# Designing a nanobody against a Streptomyces DUF4111 protein

The target is a DUF4111 domain-containing protein from Streptomyces.

Target sequence: MPAEDVARAVVAGVPGLLGELAEDTRNVLLTLARAWVTLDTGAVVPKGAAAGWALGRLPGEHRPALAHAREVYLGEAEENWGRVGPGRVADCAAYLAGRVRELAPGSG

Starting nanobody, numbered sequentially rather than by an antibody scheme: EVQLQASGGGLVQAGGSLRLSCAASRSLFVLKEMGWYRQAPGKQRELVASIGFFGDTNYPDSVKGRFAISRDNAENTVYLQMNSLKPEDTAVYYCNTLGGRRRDFWGQGTQVTVSS

Folding the sequences together gives this model.
């Protein structure tokens, strides 16, 4: 587990990160996935591996957005958020942020 | 406002060491991968160290084992410890965020000059 100060800083940063979603979609989704795996398991892994971990735990409706982010990051697809759709992007980001917030120290 | 302020450069003999620091505004630092870049005259700016928010680091082979990046999340500051400096490390050094949308603001940078 990361130190409580680091975990608290991560959760405090989520609203600002979500504010960048439209302009920086790939990075926002991958960063949320990294935050989730790190707070849940204590392991820090590369963005591609973090996305893979999160994809195995997402509801099916949220997988297309994160899968696209992962494929683009790995050089396996051209970035095209129009095909995913802004609603799916927003819903995926909200779900990931919720998982991250649930892992905050002192959440009550 | 937006701040990326690198400092700590100077003139040093080959084999010497320098420690650079970079203060960043919170919006450029929190949950961001941070990096040190350098640009020598007539060359493209290149990444020489990166560190993720959780402390994971990466280096190109040209500096691996000689440079060490670190961060202080409480102070929104990133550092570059440069050891065993060589004349080819002479450049202006900059800090910035990595990933996502890059900002065009690079600040002034800090000059490192390594004499033989």
């Amino acid at each position: 587990m990361p130190a409580e100060d680091v975990a608290r800083a991560v959760v405090a940063g989520v609203p600002g990160l979500l504010g960048e979603l439209a302009e920086d979609t790939r990075n926002v989704l991958l960063t949320l996935a990294r935050a989730w795996v790190t707070l849940d398991t204590g392991a820090v892994v590369p963005k591609g591996a973090a996305a893979g971990w999160a994809l195995g735990r997402l509801p099916g409706e949220h997988r297309p957005a994160l899968a696209h982010a992962r494929e683009v990051y790995l050089g396996e697809a051209e970035e095209n958020w129009g095909r995913v759709g802004p609603g799916r992007v927003a819903d995926c980001a909200a779900y990931l942020a919720g998982r991250v917030r649930e892992l905050a120290p002192g959440s009550g | 406002e937006v701040q990326l302020q690198a400092s700590g450069g100077g003139l040093v003999q080959a084999g010497g060491s320098l420690r650079l620091s970079c203060a960043a505004s919170r919006s450029l630092f929190v949950l961001k991968e941070m990096g040190w870049y350098r640009q020598a005259p007539g060359k493209q700016r290149e990444l020489v160290a990166s560190i993720g928010f959780f402390g994971d680091t990466n280096y190109p082979d040209s500096v691996k084992g000689r440079f060490a990046i670190s961060r202080d999340n409480a102070e929104n500051t990133v550092y570059l410890q440069m050891n065993s400096l060589k004349p080819e490390d002479t450049a202006v050094y900059y800090c910035n965020t990595l990933g996502g949308r890059r900002r065009d603001f690079w600040g002034q940078g800090t000059q490192v000059t390594v004499s033989s």

Every structure and every change in binding that follows comes from computation, and none has been measured.

## The nanobody's CDR loops

We begin with D104G, in the nanobody's CDR3. The starting design cannot be placed on the target with confidence, so D104 has no partner we can name. The candidate ranks about the same, and its position is just as uncertain. Giving up this negative charge makes no evident difference, and the starting design remains our parent sequence.

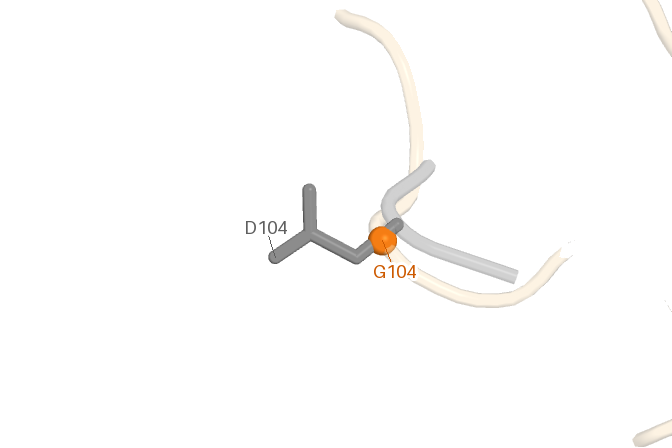
D104G, with no target residue near enough to draw; in these close-ups the old side chain is gray, the new one orange and the target's residues blue. Dashes in these pictures mark polar contacts in a single prediction; only those that persist from model to model count as bonds in the text.

Next is K32M/F53S, which removes a positive charge from CDR1 and an aromatic ring from CDR2. Again, we have no dependable contacts for the old residues. This candidate ranks worse. It also lacks a reliable binding mode, so the structure cannot tell us why, and we keep neither replacement.

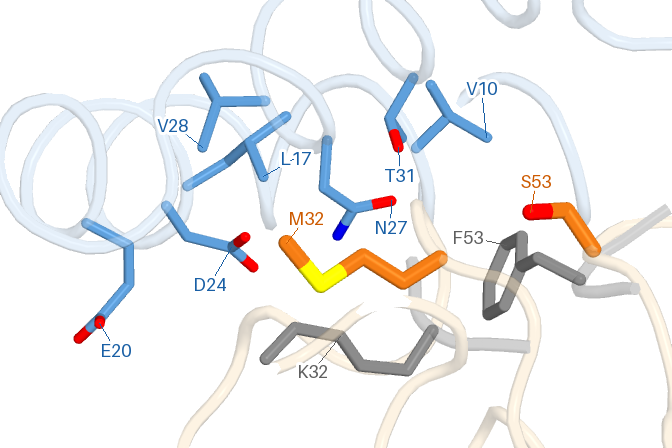
K32M/F53S, shown with target residues V10, L17, E20, D24, N27, V28 and T31.

V30N/D56E works on the same loops, putting an amide in place of a small hydrophobic group in CDR1 and lengthening an acid in CDR2. Neither V30 nor D56 has an assignable partner. The candidate comes out ahead in the prediction and becomes the parent sequence.

Now we have an interface to look at. The nanobody's N30 lies against target G13 and hydrogen-bonds to its backbone, which is accessible because glycine has no side chain. In CDR2, E56 forms a salt bridge with target R34 and rests on target V44. Glutamate's extra methylene may supply the reach for that arginine, but the replacements arrive together, so we cannot divide the credit.

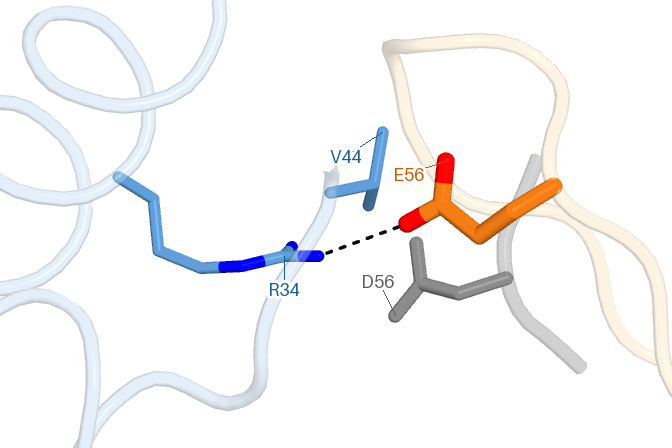
D56E, shown with target residues R34 and V44.

## CDR3 and CDR2 at the target surface

With G100E, we add an acidic side chain to CDR3, where the glycine only grazes target D24 and N27. Predicted affinity increases, and E100 is carried forward. The glutamate makes a salt bridge with target R26, a plausible source of the gain, since glycine has nothing to offer that charge. Elsewhere, the nanobody's framework residue N73 comes into contact with target A9.

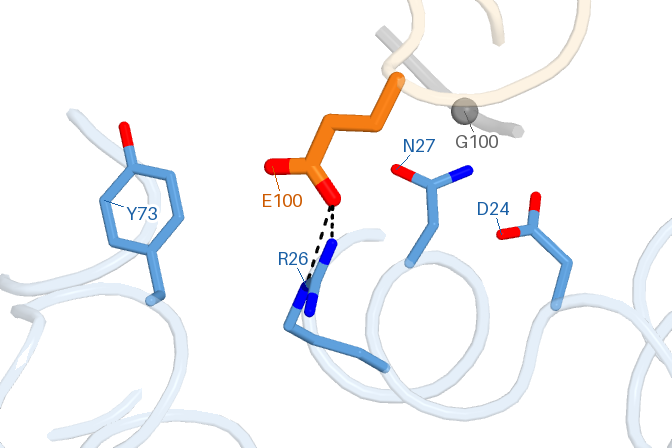
G100E, shown with target residues D24, R26, N27 and Y73.

Consider F54V/R101I. In CDR2, F54 sits among target P2, V10, A35, T38 and L39, a largely nonpolar group, while R101 in CDR3 leans on target D24. The candidate ranks far worse, and its placement becomes unreliable. Valine may be too short to cover what the ring covers, and isoleucine removes a positive charge beside an acid. Either could account for the result, and the parent sequence stands.

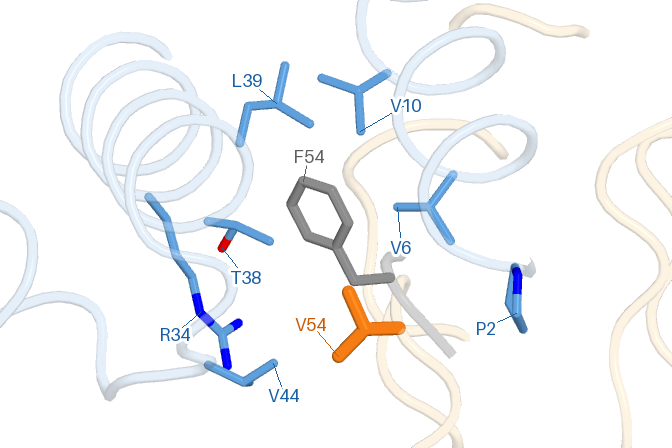
F54V, shown with target residues P2, V6, V10, R34, T38, L39 and V44.

F54L/G99H exchanges that same ring, with its contacts from target P2 to L39, for leucine. It also gives a side chain to CDR3 position 99, where glycine has no consistent contact. In the prediction this candidate comes out far ahead, and we adopt both replacements.

L54 nestles against target R34, T38 and V44, while H99 hydrogen-bonds to target D24 and lies against N27. The neighbours adjust too: the nanobody's R102 gains salt bridges with target E20 and E23, and its F53 loses touch with target A35. Leucine may suit the CDR2 site better, or histidine may steady CDR3 over the acidic patch. No candidate tests either replacement alone, so the gain belongs to the pair.

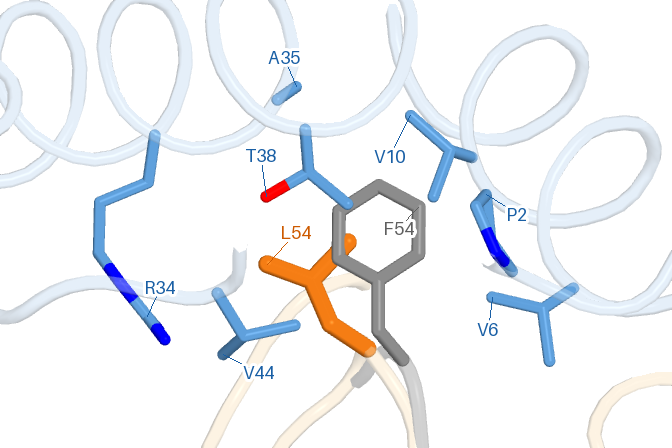
F54L, shown with target residues P2, V6, V10, R34, A35, T38 and V44.

## CDR2 and the region around target R34

One position along, the nanobody's F53 rests on target V10 and T31, both in helices. We try F53T, and predicted affinity decreases sharply. The model no longer finds a convincing placement. Because this is a single replacement, we can tie the loss to position 53: threonine probably lacks the broad nonpolar face needed to cover those helices. That also fits the earlier candidate carrying serine here. F53 stays.

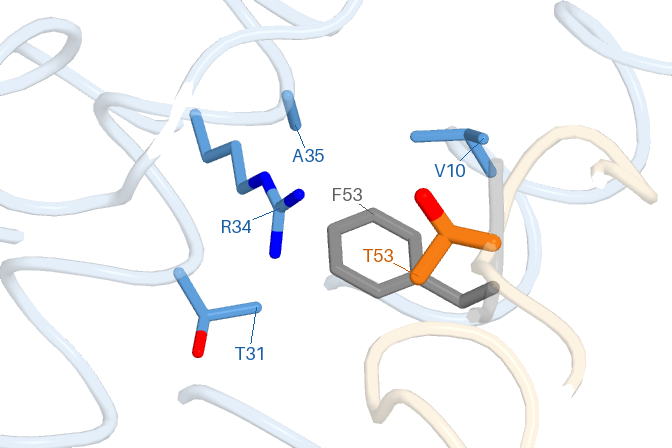
F53T, shown with target residues V10, T31, R34 and A35.

E56L/H99Y alters two of the nanobody's polar contacts at once. E56 pairs with target R34 and touches V44, and H99 hydrogen-bonds to target D24 beside N27. The candidate falls far behind in the prediction, with no trustworthy complex to inspect. Leucine cannot form a salt bridge, and tyrosine is larger than histidine and holds its polar group farther out. We cannot say how much each matters, and both are set aside.

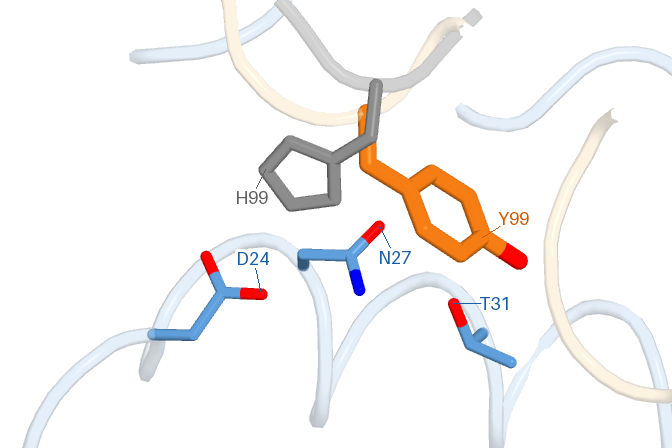
H99Y, with the variant laid onto the earlier design's pose, shown with target residues D24, N27 and T31.

What about changing position 56 alone? E56I puts a branched hydrocarbon where the glutamate meets target R34 and V44. It ranks far worse than the parent sequence, and the binding mode is unresolved. Isoleucine could in principle sit well against a valine, so the result suggests that the charge pairing with R34 is the more valuable part of what E56 does.

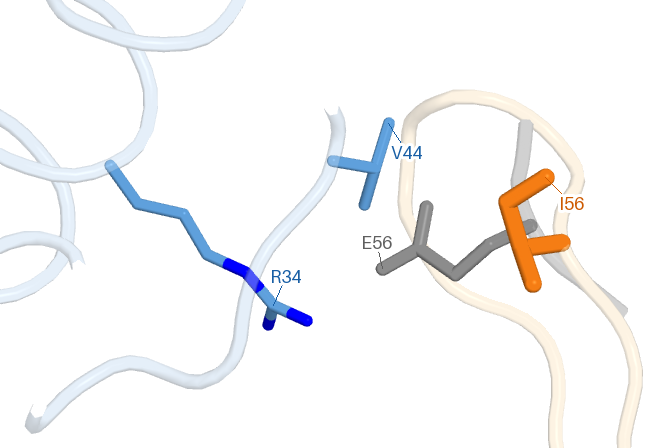
E56I, shown with target residues R34 and V44.

L54A trims the CDR2 leucine, which lies against target R34, T38 and V44, down to a methyl group. The result is a large decrease in predicted affinity. Here we do have a structure to read, and A54 only brushes target V6, T38 and V44.

The nanobody's F53 picks up target R34 and A35, and its L31 picks up target V14, but over in CDR3, R102 loses its salt bridges with target E20 and E23. So it appears that leucine both fills its own site and helps seat the nanobody so that another loop can reach its partners. The added contacts do not make up for that, and we keep L54.

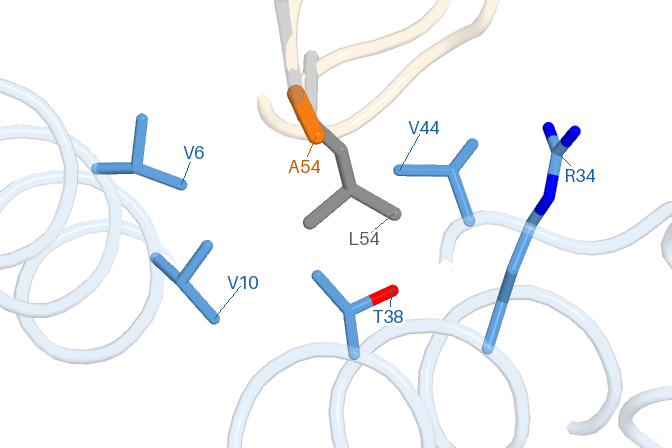
L54A, shown with target residues V6, V10, R34, T38 and V44.

E56Y offers an aromatic ring and a hydroxyl in place of the glutamate that engages target R34 and V44. This candidate comes out far behind in the prediction and cannot be positioned reliably. Tyrosine can stack on arginine or accept a hydrogen bond from it, but neither possibility seems to stand in for the negative charge. Its bulk may also be hard to accommodate. The glutamate remains.

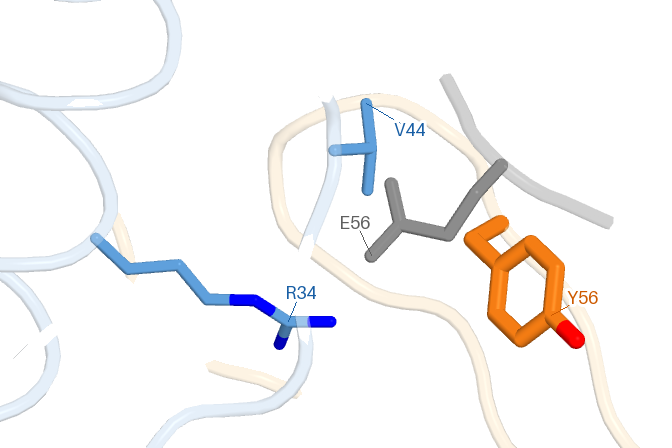
E56Y, shown with target residues R34 and V44.

## CDR1, CDR2 and the target's helices

L31Y/L54Y enlarges two of the nanobody's leucines. L31, in CDR1, covers target V10, G13 and L17, and L54 meets target R34, T38 and V44. Against the parent sequence the pair ranks far worse, leaving no dependable view of the interface. Tyrosine may crowd the helix at G13, or push a hydroxyl into nonpolar surroundings at either site. Size alone is an unconvincing explanation at 54, since phenylalanine fits there in earlier designs. Both leucines stay.

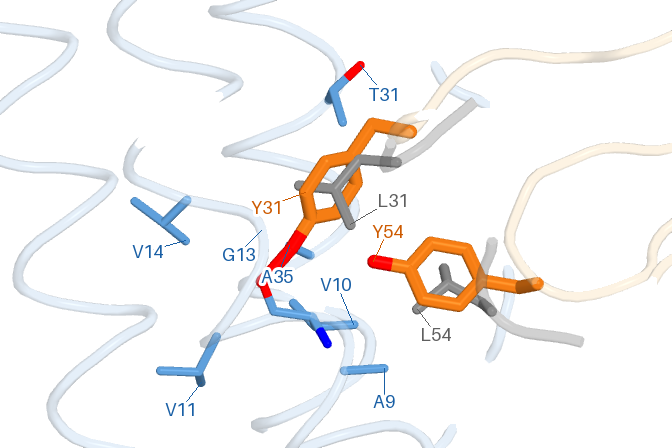
L31Y/L54Y, shown with target residues A9, V10, V11, G13, V14, T31 and A35.

In L31V/K32S, both CDR1 side chains get shorter. L31 starts out on target V10, G13 and L17, and K32 in a salt bridge with target E20. Predicted affinity decreases by a wide margin.

The modelled nanobody shifts across the surface. Its V31 now touches target E20, and S32 makes only glancing contact with target N27. In CDR2, F53 moves onto target G13 and L17, and L54 onto target V10. Meanwhile the nanobody's N30 loses target G13, hydrogen bond included, and its N73 leaves target A9. The original leucine and lysine probably help hold CDR1 in register along the helix, though we cannot separate their roles. We retain both.

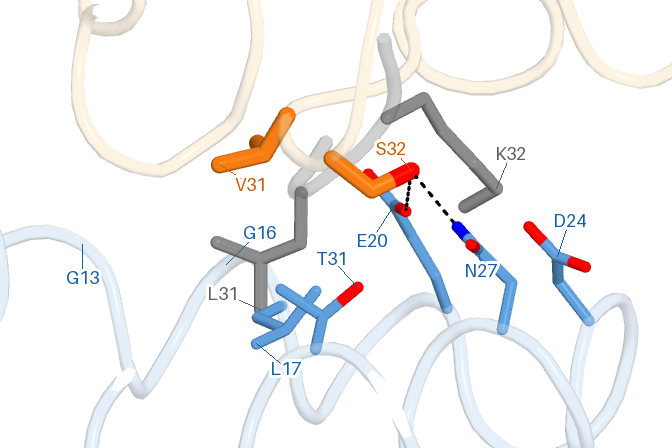
L31V/K32S, with the old binder laid onto the new pose, shown with target residues G13, G16, L17, E20, D24, N27 and T31.

L54V/E56S shortens two CDR2 residues that share target R34 and V44, with L54 also touching T38 and E56 supplying the salt bridge. The prediction puts this candidate far behind, and its docking is uncertain. Less nonpolar bulk at 54 and no charge at 56 would each be consistent with the single replacements we have seen. The parent sequence is unchanged.

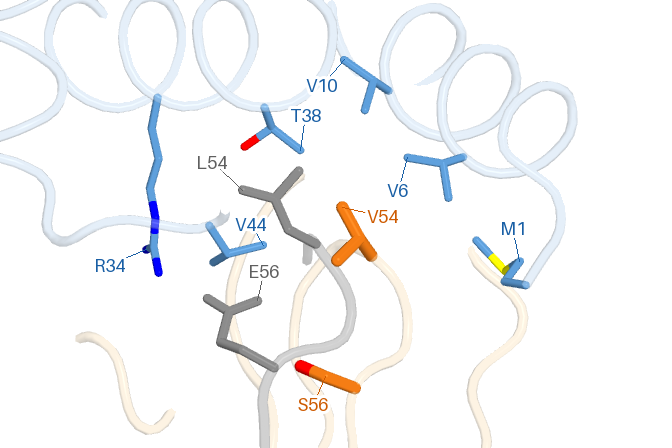
L54V/E56S, shown with target residues M1, V6, V10, R34, T38 and V44.

F53D/E56Q puts an acid where the nanobody's ring covers target V10 and T31, and a neutral amide where its glutamate meets target R34 and V44. It ranks far worse, again without a credible placement. A charged aspartate is probably a poor match for the surface under the ring. Glutamine keeps glutamate's shape without its charge, but the accompanying replacement prevents a clean test of that difference. Neither goes forward.

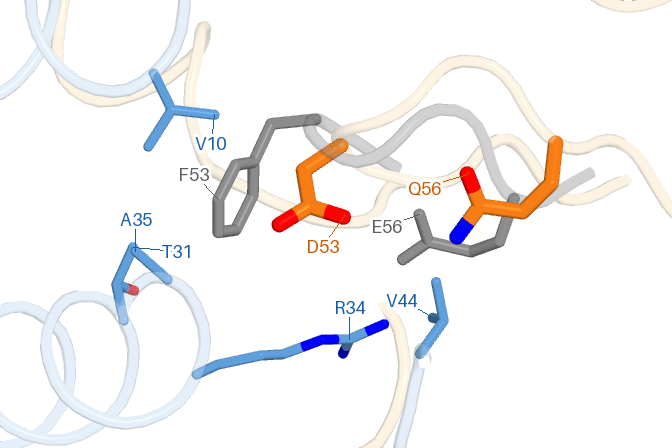
F53D/E56Q, shown with target residues V10, T31, R34, A35 and V44.

## The target's acidic patch

K32H/R101K changes two basic residues of the nanobody. K32 forms a salt bridge with target E20, and R101 forms one with target D24, although it also sits near the like charge of target R26. Predicted affinity decreases steeply, and the parent sequence is kept.

H32 only skims target E20 and N27, while K101 hydrogen-bonds to the backbone of target E23. Neither preserves its predecessor's salt bridge. Histidine is shorter than lysine and mostly neutral, and lysine lacks arginine's broad guanidinium group. The likely lesson is that reach and geometry matter along with charge, though the two effects remain entangled.

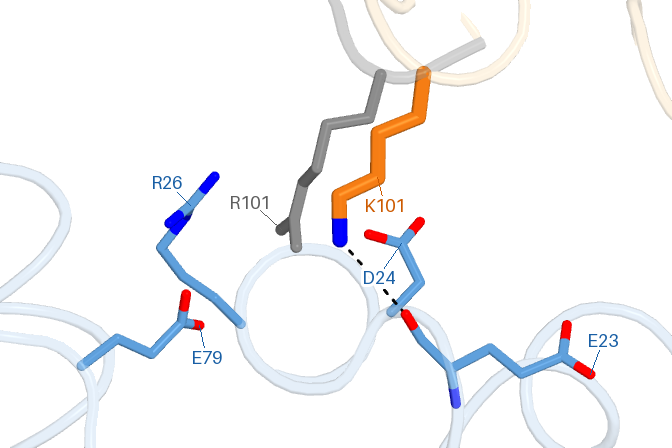
R101K, shown with target residues E23, D24, R26 and E79.

## What this target wants

The best design overall carries V30N/F54L/D56E/G99H/G100E. It ranks far better than the start, and its interface is predicted with confidence.

Final sequence: EVQLQASGGGLVQAGGSLRLSCAASRSLFNLKEMGWYRQAPGKQRELVASIGFLGETNYPDSVKGRFAISRDNAENTVYLQMNSLKPEDTAVYYCNTLHERRRDFWGQGTQVTVSS

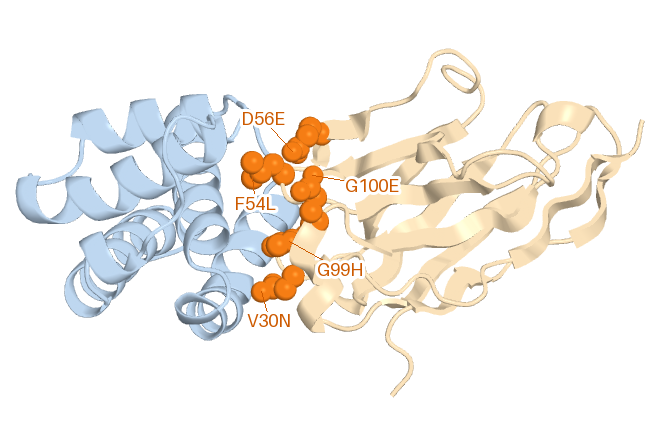
The whole final complex, with the target in pale blue, the nanobody in pale orange and the side chains that differ from the start as orange spheres.

The predictions favor a nanobody that covers the target's helices with nonpolar side chains and matches the charges around them. The firmest evidence is in CDR2, where single replacements support an aromatic F53 on target V10 and T31, a leucine at 54 against target R34, T38 and V44, and a glutamate at 56 paired with target R34.

In CDR1, the favored arrangement has N30 hydrogen-bonding to the backbone of target G13, L31 covering target V10, G13 and L17, and K32 reaching target E20. Framework N73 adds a contact with target A9. In CDR3, H99 and R101 engage target D24, and R102 spans target E20, E23 and D24. Support for these positions comes from the modelled contacts and paired replacements, so it is less direct. E100 improves the ranking when introduced, but its salt bridge with target R26 is not among the final design's contacts, leaving its final role uncertain.

As for what to avoid, the predictions argue against small polar residues at 53, very short side chains at 54 and uncharged residues at 56. More tentatively, they disfavor swapping L31 for valine or tyrosine, and trading away the long basic side chains that face the target's acidic patch, even for apparently similar ones.